# Fitting an antibody to an acidic face of a FeoA family protein

This site posed a problem of mixed chemistry: acidic side chains, which need polar partners when they give up water, lay beside strands whose hydrophobic side chains favor nonpolar cover. The target was a FeoA family protein from Staphylococcus aureus, and the binder was an antibody Fv. All structures and binding changes here were predicted computationally, and none was confirmed by measurement.

Target sequence: HGGVIPRNNEYKEKYITTILNYEPGDIVTIKRVRDNTDLLIYLSSKDISIGNEVEILSKDEMNKVIIINRNDYVIIVSYENAINMFAEK

Starting heavy and light chains: VH: EVQLVESGGGLVQPGRSLTLSCGASGFPFGSHLMHWVRQAPGKGLEWVSGISSGGGYKGYADSVKGRFIISRDNAKNSLYLHMRSLTAEDTALYYCAKFAGPTRRRKPRFTYWGQGTLVTVSS VL: QSVLTQPPSVSAAPGQKVAISCSGSTSNSILLGYSWYQQFPGTAPKLLLYDVNKRPSGIPDRFSGSKSGTSATLGITGLQTGDEAVYFCSTLDVTSQAILFGGGTKLTVL

Folding the sequences together gives this model.
């Protein structure tokens, strides 16, 4: 069972801006993914990890998805997942 | 200078297997999504398969699913296509490619093609 | 399944202009990054435009692109006999992660 819980709280306060808070055309570096094993597995399956740069391509408010690009590989991320992906310019 | 060089094509009988290779140089191969595209004689272009930079994603056209396997070795700057259960419909010139992706930025993006390697499936 | 449809051929005289259409046929897919390729006999395809309307270095501005919905258009003005080739459109189907190609349009310059 034993998780590494106290270290996550340190990073949580440092990184508060999610990929959803940026605008199309922004290039951001992913700094933190909030504790969510399914999201981490999903991102890993798309070769996306902390420290990677992504471009915000578009946001689709009707379908609640954000489209991002990493090295010419484009993926769709739900808003539900995007609010757990923290990034900096 | 960027180069993508395909090899491994040839004449094979239906039902047999063949592995294609693509050697890459002149760009950071291990950081990019790579593709196989084929063109049957006198026909259009058909996307066959793609693989993400770390290999976590592999995609296949419906016409080849279950028969073809894409792989890469980033230490060797190499892309592979393992083709099984070949039929006459697989006869084509097979290209290794890297495509320019969409961007909101104005900087140019690059597409690279190899010269192709010919696979002929005939009895 | 997503399909890109192009006219099989178009023609015009030197100096004139043409438009080559590329129609996507699916409402269930997000199609992004339309590209156009030029192919001469016996050679690999050459990128003319990517991301709808962006020209790589060395492609003259008489080649242009536009998009409306799931359809894209390649425009060529000031046609030259050297433009005679097959032109393919392509796009990314983001939902399936597949690359789609149109069937190609043969341009004849009379």
């Amino acid at each position: 069972h034993g998780g590494v819980i106290p270290r996550n709280n340190e990073y949580k306060e440092k990184y508060i801006t999610t990929i959803l808070n940026y605008e199309p055309g922004d290039i951001v570096t992913i700094k933190r993914v909030r504790d969510n094993t399914d999201l981490l597995i999903y991102l890993s399956s798309k070769d996306i990890s902390i420290g990677n740069e992504v471009e915000i391509l578009s946001k689709d408010e009707m379908n609640k998805v954000i489209i991002i690009n990493r090295n010419d590989y484009v993926i769709i991320v739900s808003y539900e997942n995007a609010i757990n992906m923290f990034a900096e310019k | 200078e960027v180069q993508l060089v395909e090899s491994g094509g040839g004449l094979v009988q239906p039902g047999r297997s063949l592995t294609l290779s693509c050697g890459a140089s002149g760009f950071p191969f291990g950081s990019h999504l790579m593709h196989w595209v084929r063109q049957a004689p006198g026909k259009g272009l058909e996307w066959v398969s793609g693989i993400s930079s770390g290999g976590g994603y592999k995609g296949y056209a419906d016409s080849v699913k279950g028969r073809f396997i894409i792989s890469r070795d980033n230490a060797k700057n190499s892309l592979y296509l393992h083709m099984r259960s070949l039929t006459a419909e697989d006869t084509a010139l097979y290209y290794c490619a890297k495509f320019a992706g969409p961007t909101r930025r104005r900087k140019p993006r690059f597409t690279y093609w190899g010269q192709g390697t010919l696979v002929t499936v005939s009895s | 399944q997503s399909v890109l449809t192009q006219p099989p051929s178009v023609s015009a005289a030197p100096g004139q202009k043409v438009a080559i259409s590329c129609s996507g046929s699916t409402s269930n897919s997000i199609l992004l990054g339309y590209s156009w390729y030029q192919q001469f006999p016996g050679t690999a395809p050459k990128l003319l435009l990517y991301d709808v309307n962006k020209r790589p270095s060395g492609i003259p501005d008489r080649f242009s692109g536009s998009k409306s919905g799931t359809s894209a258009t390649l425009g060529i003005t000031g046609l030259q006999t050297g433009d005679e080739a097959v032109y393919f459109c392509s796009t990314l189907d983001v939902t399936s992660q597949a690359i789609l190609f149109g069937g190609g349009t043969k341009l004849t310059v009379l």

Numbering runs sequentially along each chain. Binder residues are marked heavy or light, and each mutant was compared with the parent, meaning the best design up to that point.

In the starting model, CDR-H2 surrounded target D47, while CDR-H3 reached target E55 and D72. The light chain rested against target I67, V74 and I76.

## The CDR-H1 and CDR-H2 loops

After heavy G54F/G55D/T103P, the predicted affinity was much lower. Both glycines had made backbone hydrogen bonds to target D47. Heavy F54 instead lay against target S45, K46, D47 and Y73, while heavy D55 found no stable partner. Heavy P103 lacked the hydroxyl that had bonded to target E55. The added nonpolar contact apparently could not repay these polar losses, though no single mutation could be blamed.

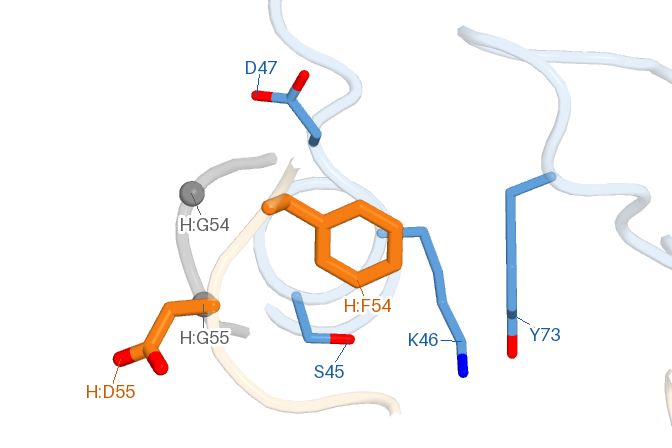
Heavy G54F/G55D near target S45, K46, D47 and Y73, with old side chains in gray, new ones in orange and target residues in blue. Only one of the repeated predictions is pictured each time, with dashes for its possible hydrogen bonds; the text follows the consensus of the predictions, so the two can differ.

Following heavy S31F/G54R with light Q97F, predicted binding was greatly reduced. In the parent, the backbones of heavy S31 and G54 had bonded to target N71 and D47, respectively. Light Q97 had touched target Y73 and bonded to the backbone of target V74, which a phenylalanine side chain cannot do. The mutant could not be placed reliably, so its contacts offered no explanation.

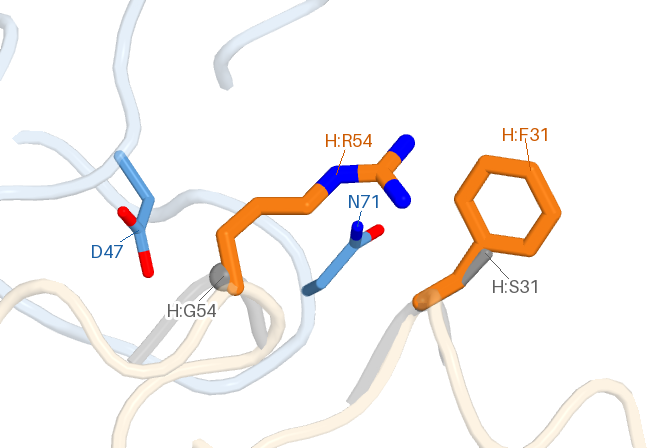
Heavy G54R/S31F near target D47 and N71, with the mutant laid onto the parent's pose.

Relative to the parent, heavy L33S seemed to strongly disfavor complex formation in the model. The leucine had rested on target Y73. Serine still touched that ring and added hydrogen bonds with target D72, but the pose shifted, and heavy S52 and G54 lost their bonds to target D47. The local gain may have come at the expense of the neighboring loop.

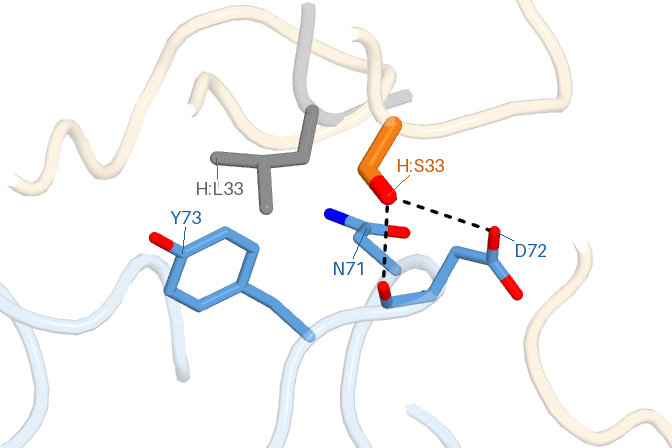
Heavy L33S beside target N71, D72 and Y73.

For heavy S31K/L33A with light T95S, the predicted verdict was stabilizing, and this mutant became the parent. Heavy A33 traded leucine's contact with target Y73 for contact with target D72 and a backbone hydrogen bond to target N71. Heavy H32 gained a bond to target D72, although some backbone bonds elsewhere disappeared. Heavy K31 only grazed target N71, and light S95 had no lasting contact. A small nonpolar residue may have let CDR-H1 settle closer, but the three mutations shared the credit.

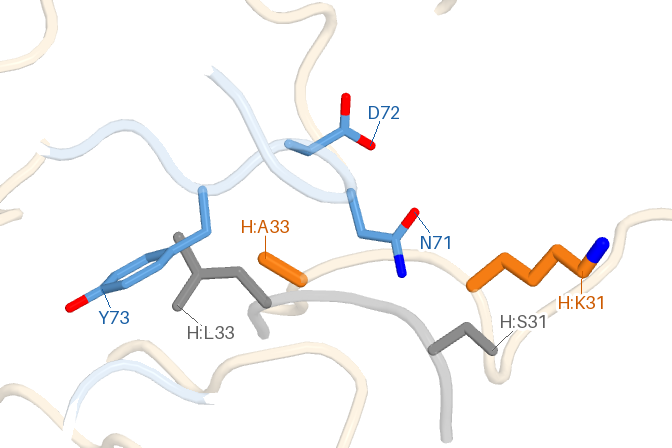
Heavy L33A/S31K beside target N71, D72 and Y73.

## The loops around target N69 to V74

In the heavy P102T mutant, the modelled interaction was greatly weakened. Proline had touched target L57 and V74 while its backbone bonded to target N69. Threonine kept the bond and the leucine contact but left the valine, and heavy R104 slipped off target L57. The proline ring probably supplied both hydrophobic cover and a stiff loop shape.

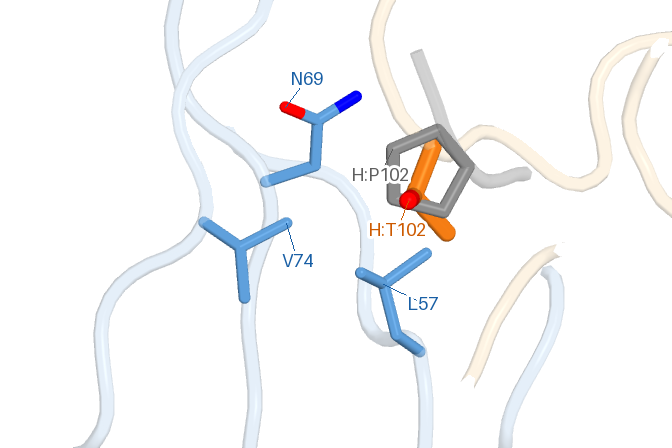
Heavy P102T among target L57, N69 and V74.

Introducing heavy K31F/G54R/Y57R sharply decreased the predicted affinity. Heavy F31 made only glancing contact, and heavy R54 lost glycine's bond to target D47 without finding another partner. Heavy Y57 had lain against target K46 and Y73. Its replacement bonded to target S45 and Y73 but put a positive charge near target K46, so repulsion may have contributed.

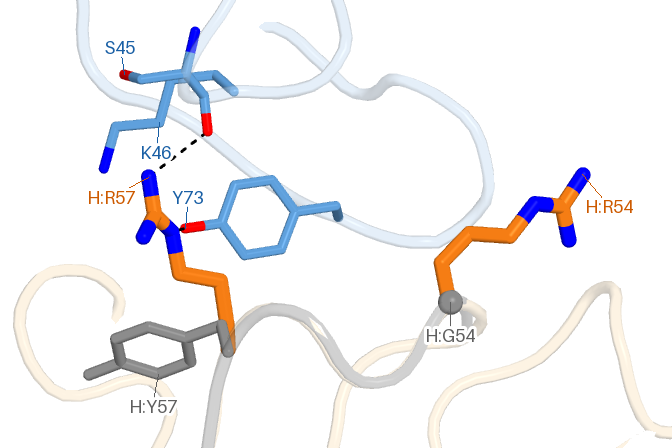
Heavy Y57R/G54R near target S45, K46 and Y73, with the parent laid onto the mutant's pose.

After heavy G54R/G101H with light V94T, the computed affinity was far lower. Heavy H101 reached much further than glycine had, bonding to target N69 and D72, and light T94 kept valine's contacts with target V74 and I76. However, heavy R54 only brushed target D47, heavy S52 lost its bond there, and the salt bridge from heavy K98 to target D72 broke. The histidine's gains may have displaced more useful pairings.

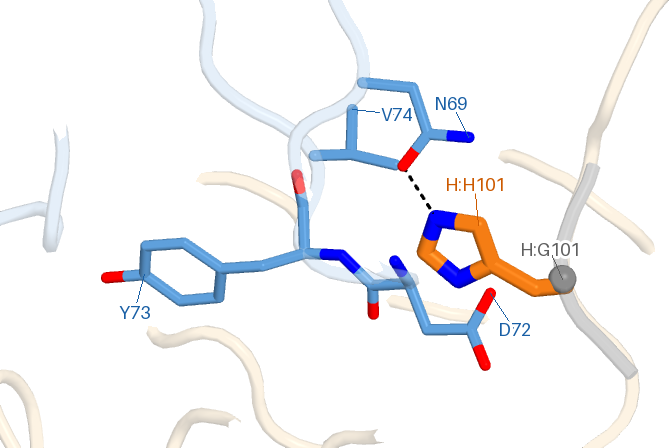
Heavy G101H among target N69, D72, Y73 and V74.

Following heavy S53P, predicted binding was enhanced, and the mutation was carried forward. Serine had hydrogen-bonded to target N71, whereas proline sat against target R70 and Y73. CDR-H1 adjusted too, with heavy H32 turning from target D72 to N71 and heavy A33 meeting target Y73. Proline rings often fit well against aromatic side chains, and that fit, perhaps with a stiffer loop, could have outweighed the lost bond.

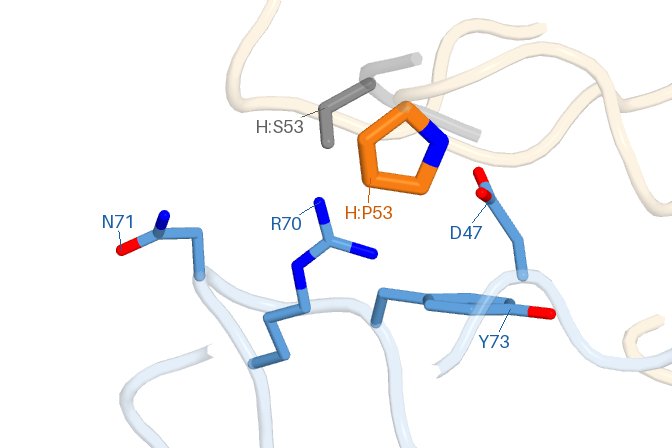
Heavy S53P near target D47, R70, N71 and Y73.

## CDR-H3 and target E55 and D72

Relative to this parent, heavy T103H was predicted to strongly disfavor complex formation. Threonine had hydrogen-bonded to target E55, but histidine only skimmed that residue and target L57 and N69. Heavy R109 also lost its salt bridge to target E55. A compact hydroxyl seemed to suit this carboxylate better than a larger polar ring.

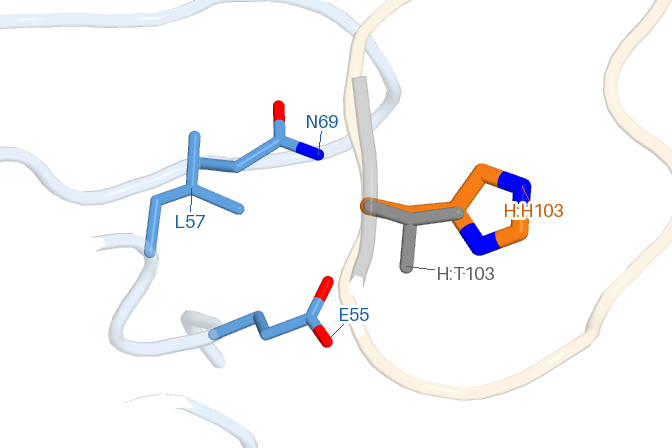
Heavy T103H near target E55, L57 and N69.

For heavy F99Y, the computed verdict was strongly destabilizing. Both rings lay at the fringe of target D72, so direct contacts did not explain the result. The mutant lost the salt bridge from heavy K98 to target D72 and the bond from heavy H32 to target N71, suggesting an indirect effect on loop shape.

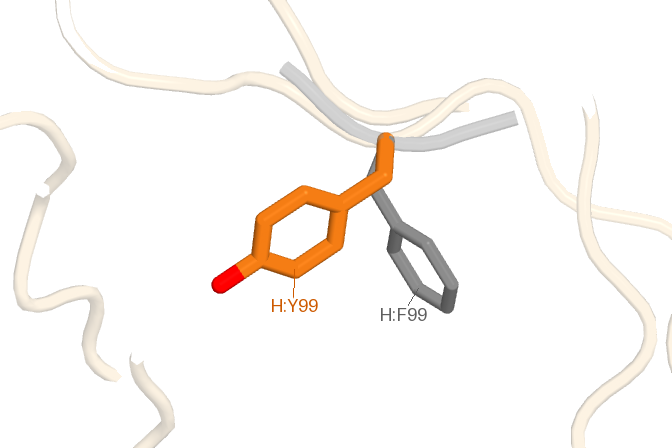
Heavy F99Y, with no target residue close enough to be drawn.

In the heavy K98L mutant, the predicted interaction was severely weakened. Leucine could not replace lysine's salt bridge to target D72, and no dependable binding mode emerged. Leaving that carboxylate without this countercharge was a plausible cause.

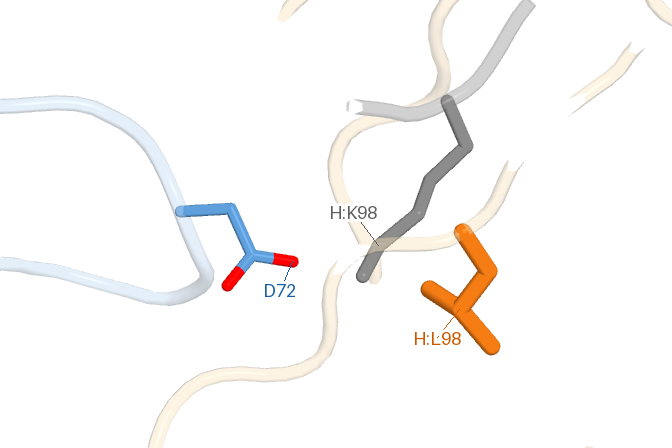
Heavy K98L and target D72.

Introducing heavy K98F with light I30F greatly decreased the expected affinity. The same salt bridge was removed, along with an isoleucine that had touched target I67 and I76. The pose was again uncertain. Since losing the lysine alone had been so costly, this mutant revealed little about phenylalanine in the light chain.

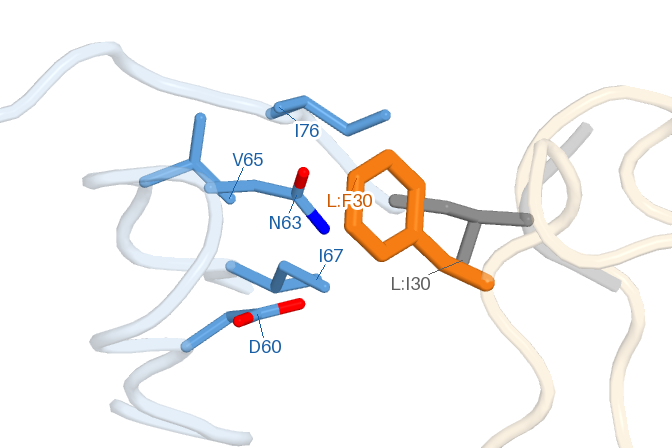
Light I30F near target D60, N63, V65, I67 and I76.

After heavy R105S, the predicted affinity was much lower. Arginine had stretched along target I27 to hydrogen-bond with the backbone of target G25. The mutant's placement was unreliable, but serine was presumably too short to do either job.

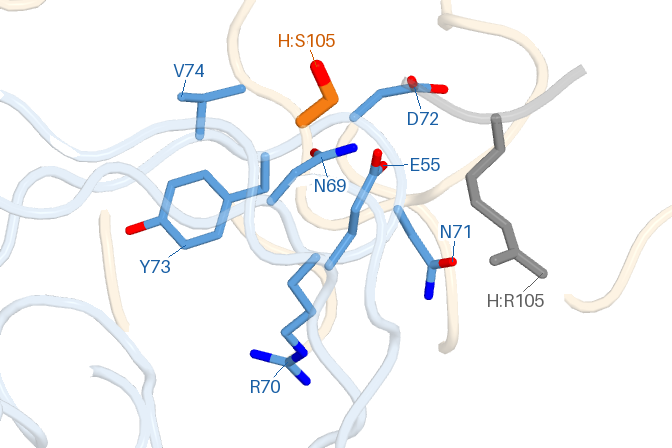
Heavy R105S laid onto the parent's pose, with target E55 and N69 through V74.

Following heavy G54N/R104E, modelled binding was greatly reduced. Heavy R104 had covered target P24, G25 and L57 and bonded to target E55 and L57. Glutamate reversed its charge near an acidic residue, while asparagine replaced a glycine that had bonded to target D47. Either could have hurt, and the prediction gave no trustworthy pose to separate them.

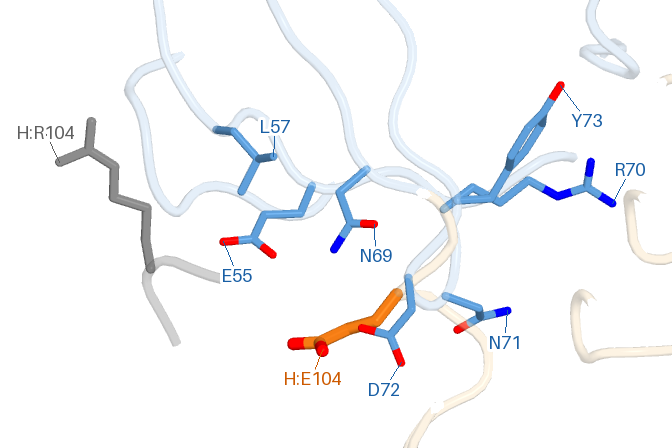
Heavy R104E laid onto the parent's pose, with target E55, L57 and N69 through Y73.

## Target D47 and the flanking surfaces

Relative to the parent, heavy G56L with light I30L seemed to favor complex formation in the model, and both mutations were kept. Heavy G56 had hardly reached the target, whereas leucine leaned against target D47. Light L30 retained target I67 but let go of I76. Heavy H32 and A33 gained bonds to target D72, while heavy G101 and R109 lost their links to it. Extra cover beside target D47 may have helped, but neither mutation was tested alone.

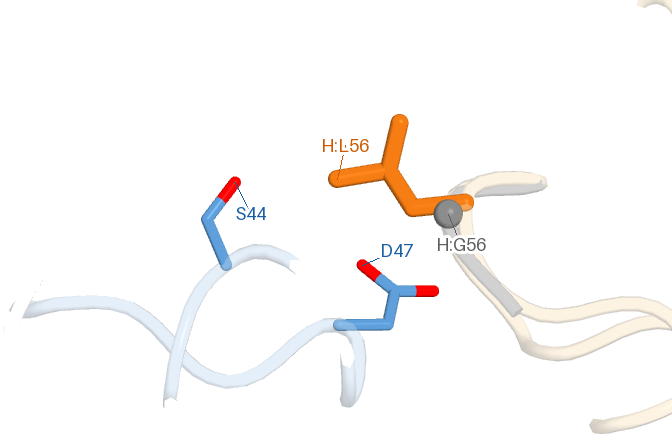
Heavy G56L beside target S44 and D47.

For heavy G54P, the predicted verdict was strongly destabilizing. Proline touched target D47 but, lacking an amide hydrogen, could not keep glycine's backbone bond. CDR-H1 also lost contacts with target N71 and D72. Every replacement of this glycine had appeared in a poorer design, suggesting that the turn needed its backbone geometry, although only proline was tested in isolation.

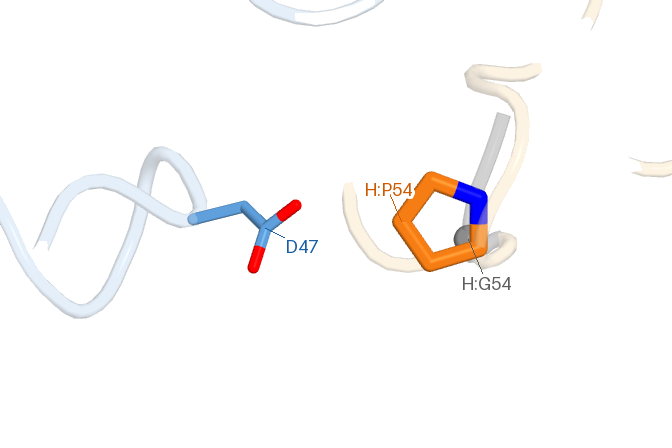
Heavy G54P beside target D47, with the parent laid onto the mutant's pose.

In the heavy Y57W mutant, the predicted interaction was essentially preserved, and the parent stayed unchanged. Tryptophan maintained tyrosine's contact with target Y73 but not with K46, and light V94 drew away from target V74. The position appeared to accept a larger aromatic ring without profiting from it.

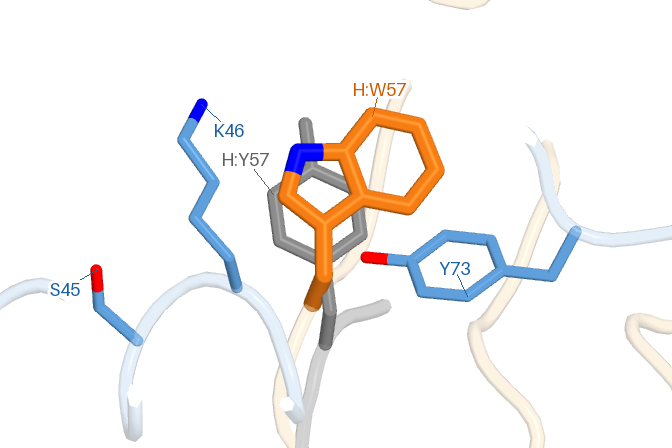
Heavy Y57W near target S45, K46 and Y73.

Introducing heavy A33I/R104W with light L92Q sharply decreased the predicted affinity. Heavy I33 stayed against target Y73 but lost alanine's backbone bond to target D72. Heavy W104 abandoned arginine's hydrogen bonds and lay across target E53 to E55 and N69 to N71. Light Q92 gave up leucine's contact with target V74. The tryptophan's broad contact apparently did not offset the combined losses.

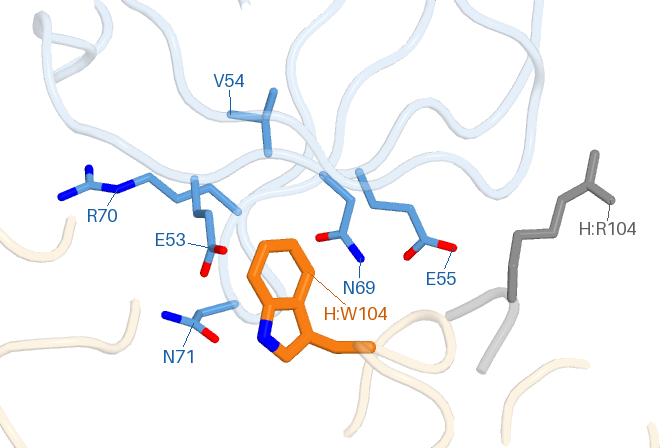
Heavy R104W near target E53, V54, E55, N69, R70 and N71, with the parent laid onto the mutant's pose.

## The assembled interface

The best design carried heavy S31K/L33A/S53P/G56L and light I30L/T95S. It was predicted to bind far better than the starting antibody, and its interface was modelled with confidence.

Final heavy and light chains: VH: EVQLVESGGGLVQPGRSLTLSCGASGFPFGKHAMHWVRQAPGKGLEWVSGISPGGLYKGYADSVKGRFIISRDNAKNSLYLHMRSLTAEDTALYYCAKFAGPTRRRKPRFTYWGQGTLVTVSS VL: QSVLTQPPSVSAAPGQKVAISCSGSTSNSLLLGYSWYQQFPGTAPKLLLYDVNKRPSGIPDRFSGSKSGTSATLGITGLQTGDEAVYFCSTLDVSSQAILFGGGTKLTVL

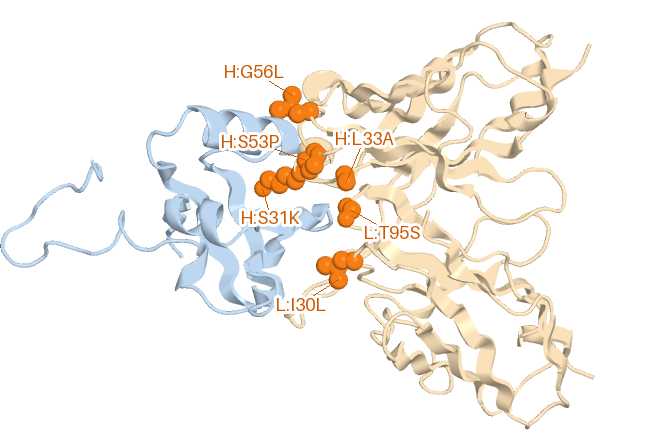
The whole final complex, with the target in pale blue, the binder in pale orange and side chains that differ from the start as orange spheres.

The predictions favored giving each target carboxylate a well-placed partner: heavy K98 for target D72, heavy T103 and R109 for target E55, and heavy S52 with the backbones of heavy G54 and G55 for target D47. They also favored long arginines at heavy 104 and 105, reaching the target backbone around G25 and L57, with clearer evidence for heavy R105.

Nonpolar contact was favored through proline at heavy 53 against target Y73 and at heavy 102 against target L57 and V74. Heavy 57 accepted tyrosine or tryptophan, and heavy 99 preferred phenylalanine to tyrosine. Alanine at heavy 33 and leucine at heavy 56 succeeded only as parts of combinations. Aliphatic residues at light 30, 92 and 94 covered target I67, V74 and I76, though none was tested alone.

The predictions argued against replacing heavy G54, removing the charge at heavy 98, shortening heavy R105, enlarging heavy T103 or putting serine at heavy 33. More tentatively, they disfavored a positive charge beside target K46. New contacts were generally a poor trade when they disturbed the pairings with target D47, E55 and D72.